# Reading a nanobody interface on a putative pre-16S rRNA nuclease

The target was a putative pre-16S rRNA nuclease from Pseudomonadota, possibly one domain of it: MSLAAVPHLTAGLQTFLAFDFGLQRTGVATGNVLTRTATPQATIAATGDARLKAIELRIREWQPDALVVGIPFHPDGASHENTRRAQKFSRQLRARFGLKVFEVDERYSTTEALAGGAADADAASACIILEQFLRSLP

The binder began as this nanobody: QVQLVESGGGLVQAGGSLRLSCAASGFTISNLYAAWYRQAPGKEREWVAAINGYGGTTKYADSVKGRFTISRDNAKNTVYLQMNSLKPEDTAVYYCYVQDTGDYWGQGTQVTVSA

Modelled complex:
């Protein structure tokens, strides 16, 4: 889903919690439309329901208006197994928490990832995802 | 199959009220993010109000705060928009939006507010 195609869907939403989904670890970042910057948060090292419970605690802590999930694709746009897993994770968030969930195509963040480098790869990746999303907002 | 159907639109004089309904079929909306949008002729579609799942919070565009109320009736699988103190600038096609496995939109219902 291209965020640039439907900017009015983000109206009224100011604060965000973003995730870089991985099988064993999930990177986390917070951010808002006023600063348009992301702040890294502690990585979630849990899976399955334990991961969702950890996310619930982060949602209570940060009170985000919406969630953001990075979706990896092959460079040509084809789906692969990690694409499907990240999309399933996105659906789990929608069903469990009832918040608006935005999906960010990670192909369009490749330049920032290469240029930025990462000291903590999970948290840095979540920040890159969220900053790509925030840059797309009007 | 998933479907959203809006109803309750029509012609009303300024100062009047309407209640829009968005009935969902093919899925349960009780725990999902839902919203109302509107589009006036020649303008971009704009957000009006939203309600989060699980008895969640509501939010409103500044132009409708205090006049419009979004609500949900889980037993009827329906989201409502109560519109009071209507103004001619509220004239638009109103669309229901729900986020489930994808982004789902209704077909829209026309609201026309005469001076």
């Amino acid at each position: 889903m291209s965020l640039a195609a439907v900017p009015h869907l983000t109206a009224g939403l100011q604060t965000f919690l973003a995730f870089d989904f991985g099988l064993q670890r999930t990177g986390v970042a917070t951010g808002n439309v006023l600063t348009r910057t992301a702040t890294p948060q502690a990585t979630i090292a849990a899976t399955g329901d334990a991961r969702l419970k950890a996310i619930e605690l982060r949602i209570r802590e940060w009170q985000p208006d919406a969630l953001v999930v990075g979706i990896p694709f092959h460079p040509d746009g084809a789906s692969h197994e990690n694409t499907r897993r990240a999309q399933k994770f996105s659906r789990q968030l929608r069903a469990r928490f009832g918040l608006k969930v935005f999906e960010v195509d990670e192909r369009y963040s490749t330049t920032e990832a290469l240029a930025g480098g990462a000291a903590d790869a999970d948290a840095a990746s979540a920040c890159i995802i969220l900053e790509q999303f925030l840059r797309s907002l009007p | 199959q998933v479907q959203l159907v809006e109803s309750g639109g029509g012609l009303v004089q300024a100062g009047g009220s309407l209640r829009l309904s968005c009935a969902a079929s093919g899925f349960t909306i009780s725990n999902l993010y839902a919203a109302w949008y509107r589009q006036a002729p020649g303008k971009e579609r704009e957000w009006v109000a939203a309600i989060n799942g699980y008895g969640g919070t509501t939010k409103y565009a500044d132009s409708v705060k205090g006049r419009f109320t979004i609500s949900r009736d889980n037993a009827k699988n329906t989201v409502y928009l109560q519109m009071n103190s209507l103004k001619p600038e509220d004239t638009a096609v109103y669309y229901c939006y729900v986020q489930d496995t994808g982004d789902y939109w209704g077909q829209g219902t026309q609201v026309t507010v005469s001076a």

We numbered both chains sequentially, with no antibody scheme. The site ran across the target's helical residues His8, Leu9 and Arg94, a loop carrying Gly98, Leu99 and Lys100, and the strand at Val101. The nanobody's framework residues Tyr37, Trp47 and Trp105 covered the target's N-terminal stretch. CDR2 lay along target residues 95 to 99, while Tyr33 of CDR1 and much of CDR3 gathered around the target's Lys100 and Arg94.

Every structure and every change in binding here was computed, and none was measured. Each mutant was compared with the parent sequence, meaning the best design up to that point.

## Leu32→Glu and Asn52→Phe

Leu32→Glu in CDR1 with Asn52→Phe in CDR2 came out far behind in the prediction. Leu32 had only grazed the target's Arg94 and Gly98, whereas Asn52 had rested against its Leu99. The mutant could not be placed reliably. A phenyl ring may have crowded that spot, though the new charge could also have mattered.

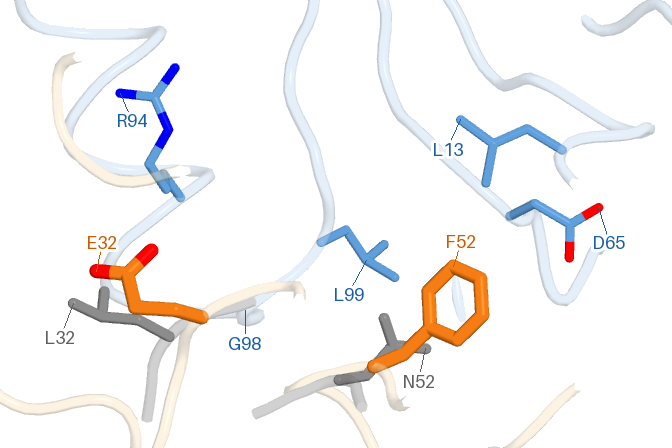
Asn52→Phe and Leu32→Glu, with old side chains in gray, new ones in orange, and target residues including Arg94, Gly98 and Leu99 in blue. Here and below, any dashes link polar atoms that lie close in one sampled model; only those that persist from model to model count as bonds in the text.

## Tyr54→Trp and Gly55→Arg

With Tyr54→Trp and Gly55→Arg, both in CDR2, the modelled interface improved. Tyr54 had lain along target residues 95 to 98, hydrogen bonding to the Ala95 backbone. Trp54 instead reached the target's Glu56, Ile59, Arg60, Phe97 and Leu99, and made a backbone hydrogen bond with Phe97. Its broad indole plausibly covered these hydrophobic groups and side-chain stems well enough to offset placing Arg55 near the target's equally positive Arg60. This mutant became the parent sequence.

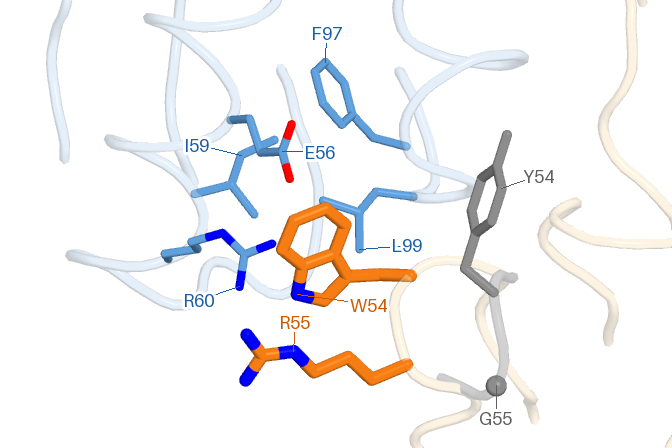
Tyr54→Trp and Gly55→Arg beside target Glu56, Ile59, Arg60, Phe97 and Leu99, with the old binder laid onto the new pose.

## Tyr97→Asp and Thr101→Ser

Predicted binding was weaker after Tyr97→Asp and Thr101→Ser in CDR3. Tyr97 had both cushioned and hydrogen bonded the target's Lys100, and Thr101 had met its Arg91 and Arg94. Neither replacement held a lasting contact. You might expect aspartate to pair with lysine, but it probably lacked the reach, and it offered no ring for the lysine's carbon chain.

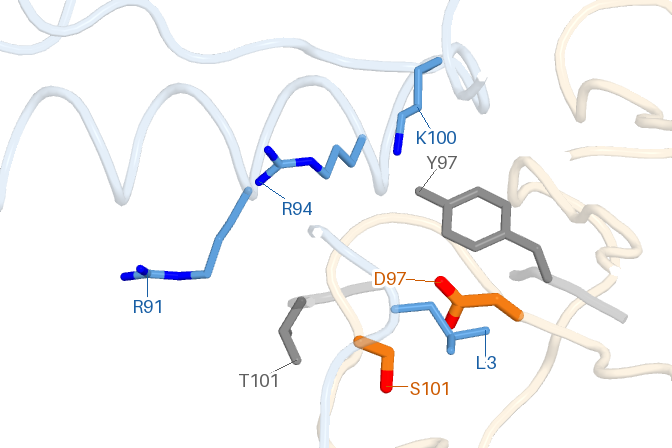
Tyr97→Asp and Thr101→Ser with target Arg91, Arg94 and Lys100.

## Leu32→His and Tyr33→Val

The CDR1 pair Leu32→His and Tyr33→Val brought a large predicted loss, leaving the binding position uncertain. Tyr33 had leaned on the target's Lys100, which a short, branched valine might not reach. Leu32 had made little contact, although it could have helped shape the loop.

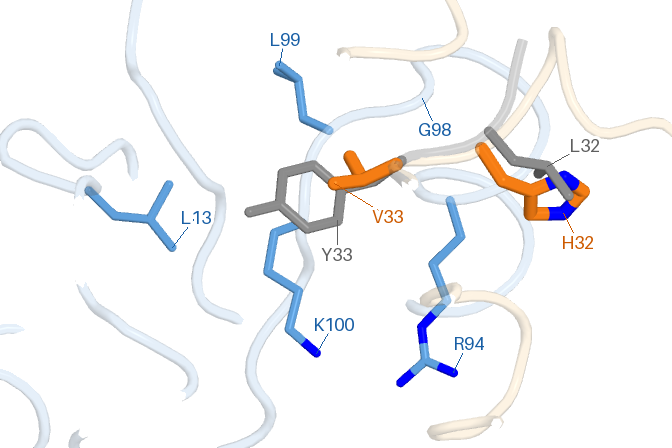
Tyr33→Val and Leu32→His laid onto the earlier design's pose, near target Arg94, Gly98, Leu99 and Lys100.

## Leu32→Ile and Gly102→Ser

Leu32→Ile in CDR1 and Gly102→Ser in CDR3 left the prediction essentially level. Like their predecessors, Ile32 brushed the target's Gly98 and Ser102 brushed its Arg94, although the binder's Thr101 slipped off the target's Arg91. Modest changes at the rim seemed tolerable, and the parent sequence stayed.

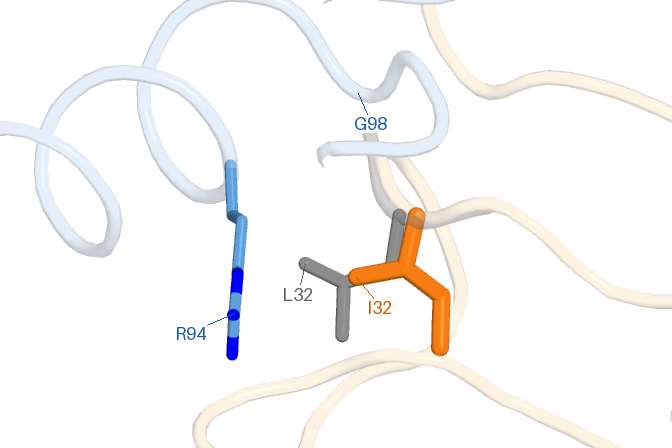
Leu32→Ile beside target Arg94 and Gly98.

## Asn31→Gly and Asn52→Ser

The mutant carrying Asn31→Gly in CDR1 and Asn52→Ser scored far below the parent sequence. No dependable complex emerged. Asn31 had only skimmed the target, so the likelier cost was shortening Asn52, which had sat against the target's Leu99.

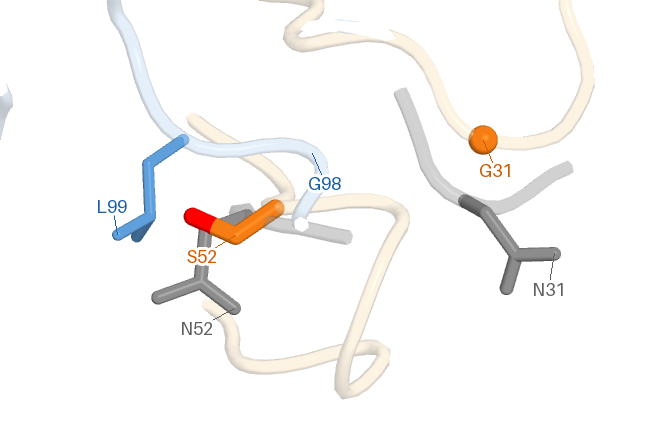
Asn31→Gly and Asn52→Ser with target Gly98 and Leu99.

## Trp54→Tyr and Thr57→Ile

The modelled interface deteriorated sharply with Trp54→Tyr and Thr57→Ile in CDR2. Tyr54 kept the backbone bond to the target's Phe97 and contact with Ile59 and Leu99, but no longer packed against Glu56, Arg60 or Phe97. Ile57 added just a glancing touch on the target's Gln63. The smaller ring's reduced coverage probably contributed, though we could not separate the two mutations.

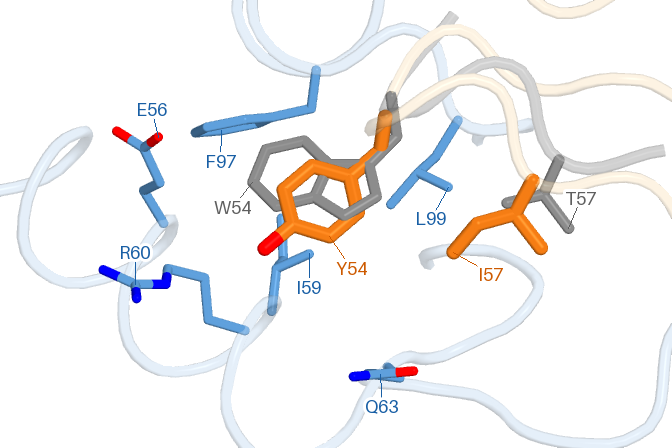
Trp54→Tyr and Thr57→Ile among target Glu56, Ile59, Arg60, Gln63, Phe97 and Leu99.

## Tyr33→His and Asp103→Ser

Tyr33→His with Asp103→Ser in CDR3 gave much weaker predicted binding and no trustworthy placement. Both original residues had engaged the target's Lys100, Tyr33 by packing and Asp103 through a salt bridge. Shrinking the ring while removing the countercharge may have left that lysine poorly supported.

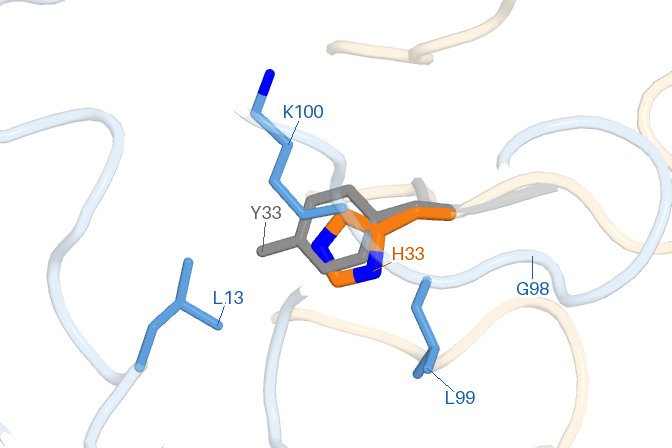
Tyr33→His laid onto the earlier design's pose, near target Gly98, Leu99 and Lys100.

## Gly53→Asp and Gly102→Arg

A large predicted loss followed Gly53→Asp in CDR2 and Gly102→Arg, and the binder's position was unresolved. Gly53 had hydrogen bonded, backbone to backbone, with the target's Gly98, an approach that may leave no room for a side chain. Arg102 would also have put positive charge near the target's Arg94.

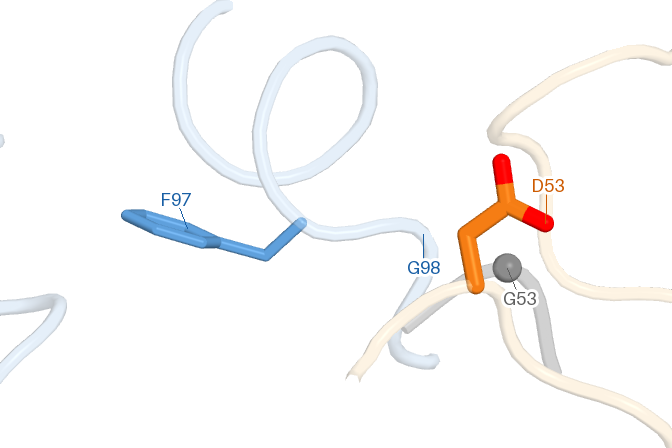
Gly53→Asp beside target Phe97 and Gly98.

## Asn52→Ser and Gln99→Tyr

Asn52→Ser together with Gln99→Tyr in CDR3 fell far behind in the prediction, without a convincing complex. Gln99 had fitted against the target's Arg94 and Lys100 and hydrogen bonded to the backbone of its Val101. A rigid phenol would struggle to copy that flexible amide, and Ser52 may again have been too small for the contact with the target's Leu99.

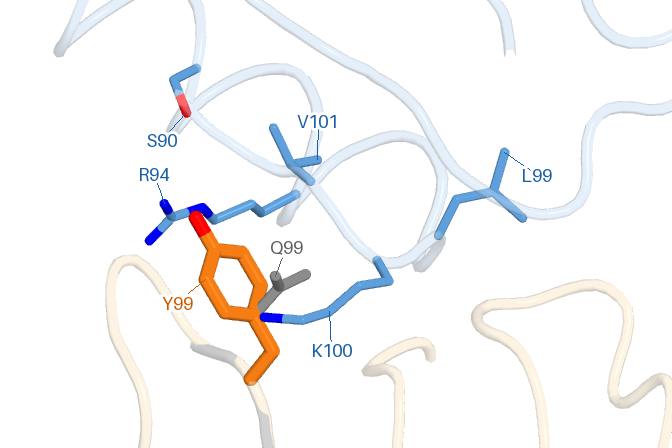
Gln99→Tyr laid onto the earlier design's pose, among target Arg94, Lys100 and Val101.

## Asn31→Gly and Arg55→Lys

Asn31→Gly and Arg55→Lys scored above the parent sequence and were both carried forward. Gly31 merely grazed the target's Gly98, and Lys55 still sat near the like charge of its Arg60, so the contacts did not explain the predicted gain. Because Gly31 was acceptable here, its earlier pairing with Ser52 pointed more firmly to the serine as the problem.

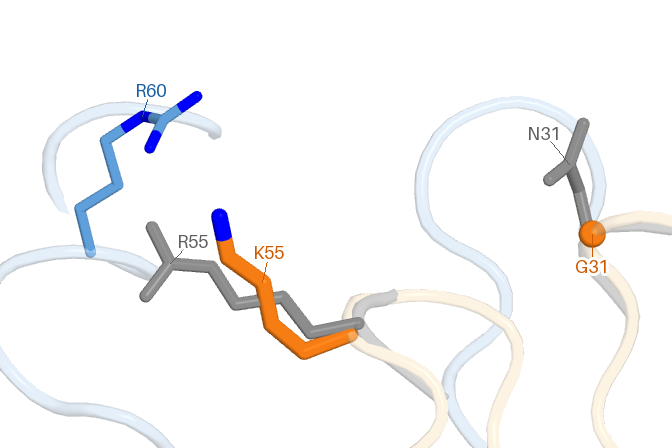
Asn31→Gly and Arg55→Lys, shown with target Arg60.

## Gly31→Asn and Trp54→Phe

Gly31→Asn with Trp54→Phe came out behind in the prediction. Phe54 met the same target residues as tryptophan and kept the backbone bond to Phe97, while Asn31 brushed the target's Arg94 and Gly98. The contacts gave no clear reason. The smaller ring may have buried less surface, or restoring Asn31 may have undone part of the previous gain.

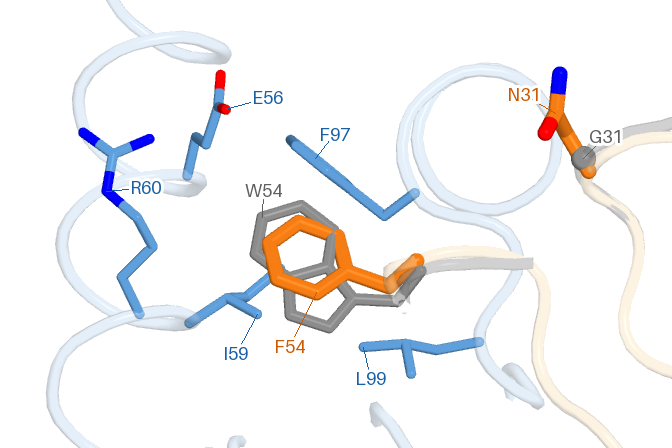
Trp54→Phe and Gly31→Asn with target Glu56, Ile59, Arg60, Phe97 and Leu99.

## Gly53→Ala and Trp54→Leu

Predicted binding was far weaker for Gly53→Ala and Trp54→Leu, and this mutant found no reliable seat. These neighbors had supplied the backbone bonds to the target's Gly98 and Phe97. Even a methyl group could have disturbed that close approach, and leucine lacked the indole's wide, flat face.

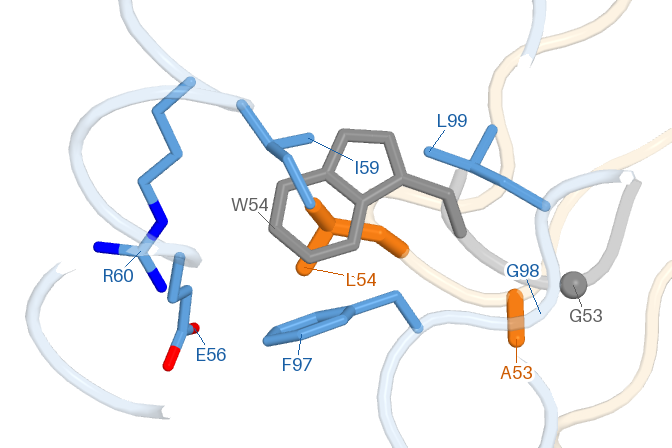
Trp54→Leu and Gly53→Ala near target Ile59, Arg60, Phe97, Gly98 and Leu99.

## Tyr33→Arg and Lys59→Tyr

With Tyr33→Arg and, in CDR2, Lys59→Tyr, the modelled interface deteriorated greatly and the pose became uncertain. Arg33 would have replaced a ring with a positive charge beside the target's Lys100. The binder's Lys59 had formed a salt bridge with the target's Asp65 and a hydrogen bond to its Gly12 backbone, and a neutral tyrosine could not supply that ion pair.

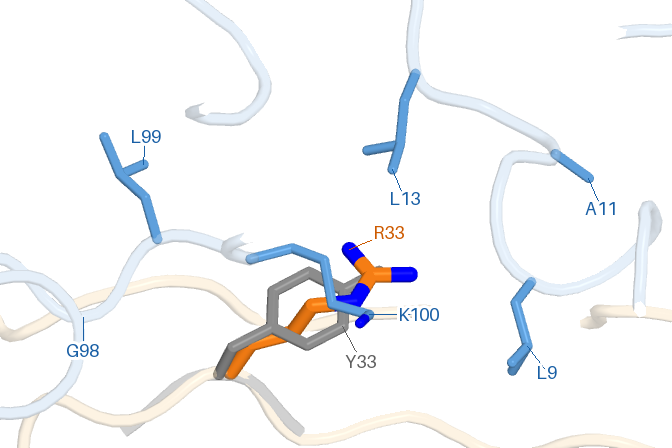
Tyr33→Arg laid onto the earlier design's pose, near target Leu13, Leu99 and Lys100.

## Trp54→Glu and Gln99→Tyr

Trp54→Glu and Gln99→Tyr scored far below the parent sequence, with no credible docking. Glutamate might have paired with the target's Arg60, but it would also have brought negative charge to Glu56 and uncovered hydrophobic Ile59, Phe97 and Leu99. Tyr99 again removed the glutamine that had bonded to the target's Val101.

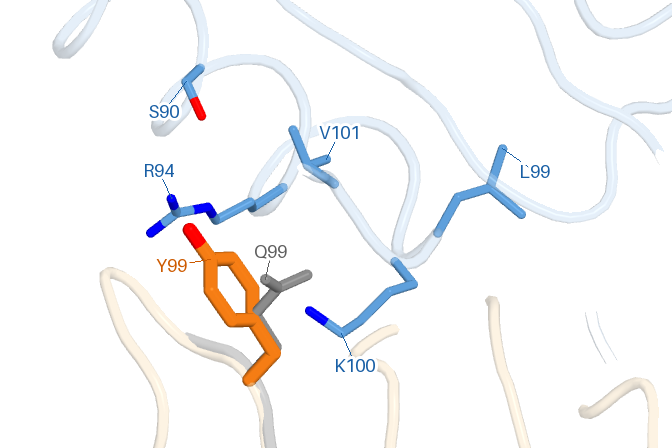
Gln99→Tyr laid onto the earlier design's pose, beside target Arg94, Lys100 and Val101.

## Asn52→Ser and Tyr97→Asp

Combining Asn52→Ser and Tyr97→Asp produced a large predicted loss. Each had already appeared in a mutant that fell behind, and together they yielded no well-defined complex. They removed side chains that had held the target's adjacent Leu99 and Lys100, probably loosening the center of the interface.

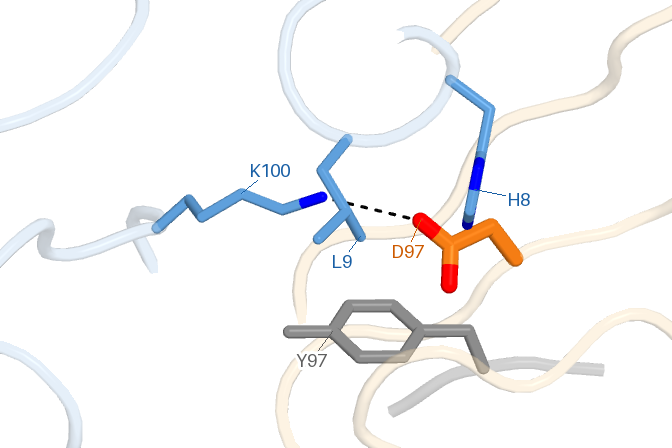
Tyr97→Asp with target His8, Leu9 and Lys100.

## Asn52→Ala and Asp100→Tyr

Asn52→Ala with Asp100→Tyr in CDR3 came out far behind in the prediction, and its placement was doubtful. The binder's Asp100 had been making only faint contact with the target's Arg94. With larger and smaller replacements at binder position 52 all faring poorly, asparagine seemed a particular fit beside the target's Leu99, though it was never changed alone.

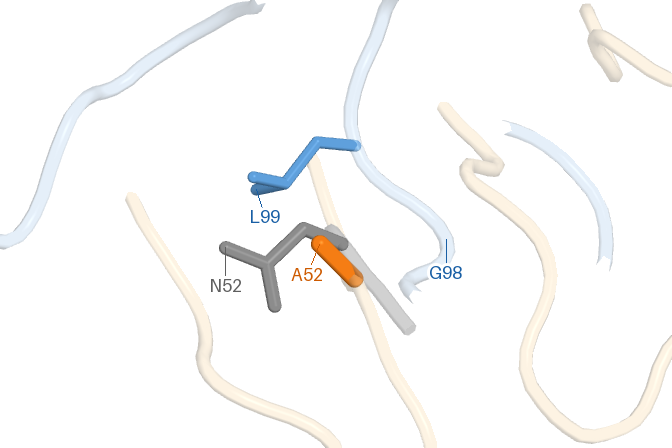
Asn52→Ala beside target Gly98 and Leu99.

## Asp100→Ala and Thr101→Asp

The modelled interface improved with Asp100→Ala and Thr101→Asp, and both were kept. Ala100 still grazed the target's Arg94. Asp101 gave up threonine's backbone bond to Arg94 and only lightly touched Arg91 and Arg94, while the binder's Arg45 lost its contact with the target's His8. Moving the negative charge one position along may have suited those arginines, but no salt bridge appeared, so the contacts left the gain unexplained.

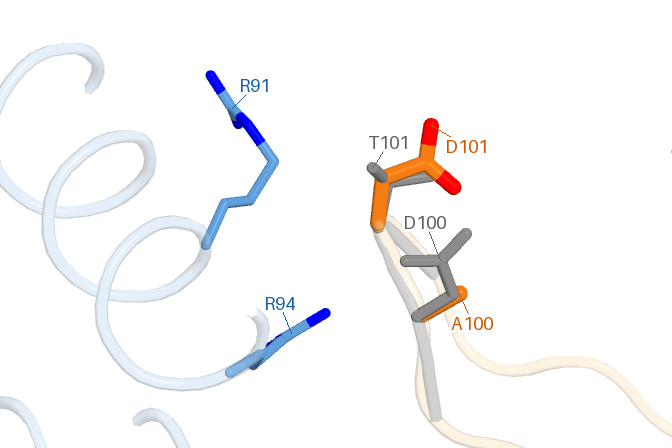
Thr101→Asp and Asp100→Ala with target Arg91 and Arg94.

## The resulting design and what the target favored

That mutant was the best overall: QVQLVESGGGLVQAGGSLRLSCAASGFTISGLYAAWYRQAPGKEREWVAAINGWKGTTKYADSVKGRFTISRDNAKNTVYLQMNSLKPEDTAVYYCYVQADGDYWGQGTQVTVSA

It carried Asn31→Gly, Tyr54→Trp, Gly55→Lys, Asp100→Ala and Thr101→Asp. It scored far above the starting design, and its interface was modelled with confidence.

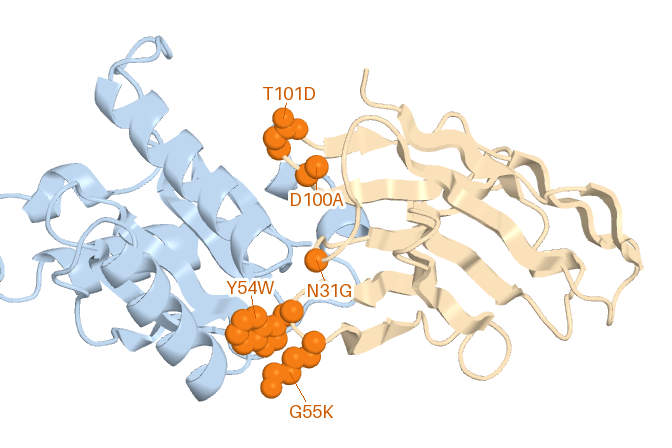
The whole final complex, with the target pale blue, the binder pale orange, and side chains that differ from the start as orange spheres.

Mutations always came in pairs, so each preference remained an inference. The predictions favored a large aromatic, ideally tryptophan, at binder position 54, over the target's Ile59, Arg60, Phe97 and Leu99. Beside it they favored Gly53, for a close backbone approach, and Asn52 against the target's Leu99.

The target's Lys100 was best served by the rings of binder Tyr33 and Tyr97, with binder Gln99 bonding to the neighboring backbone. The binder's Lys59 supplied a positive partner for the target's Asp65, while framework aromatics, which were never varied, covered the target's N-terminal stretch.

Binder positions 31, 55, 100 and 101 offered room for adjustment. The predictions argued against shrinking the ring at 54, adding a side chain at 53, replacing Asn52 or Gln99, and trading the tyrosines around the target's Lys100 for smaller or charged residues, even a charge that looked complementary.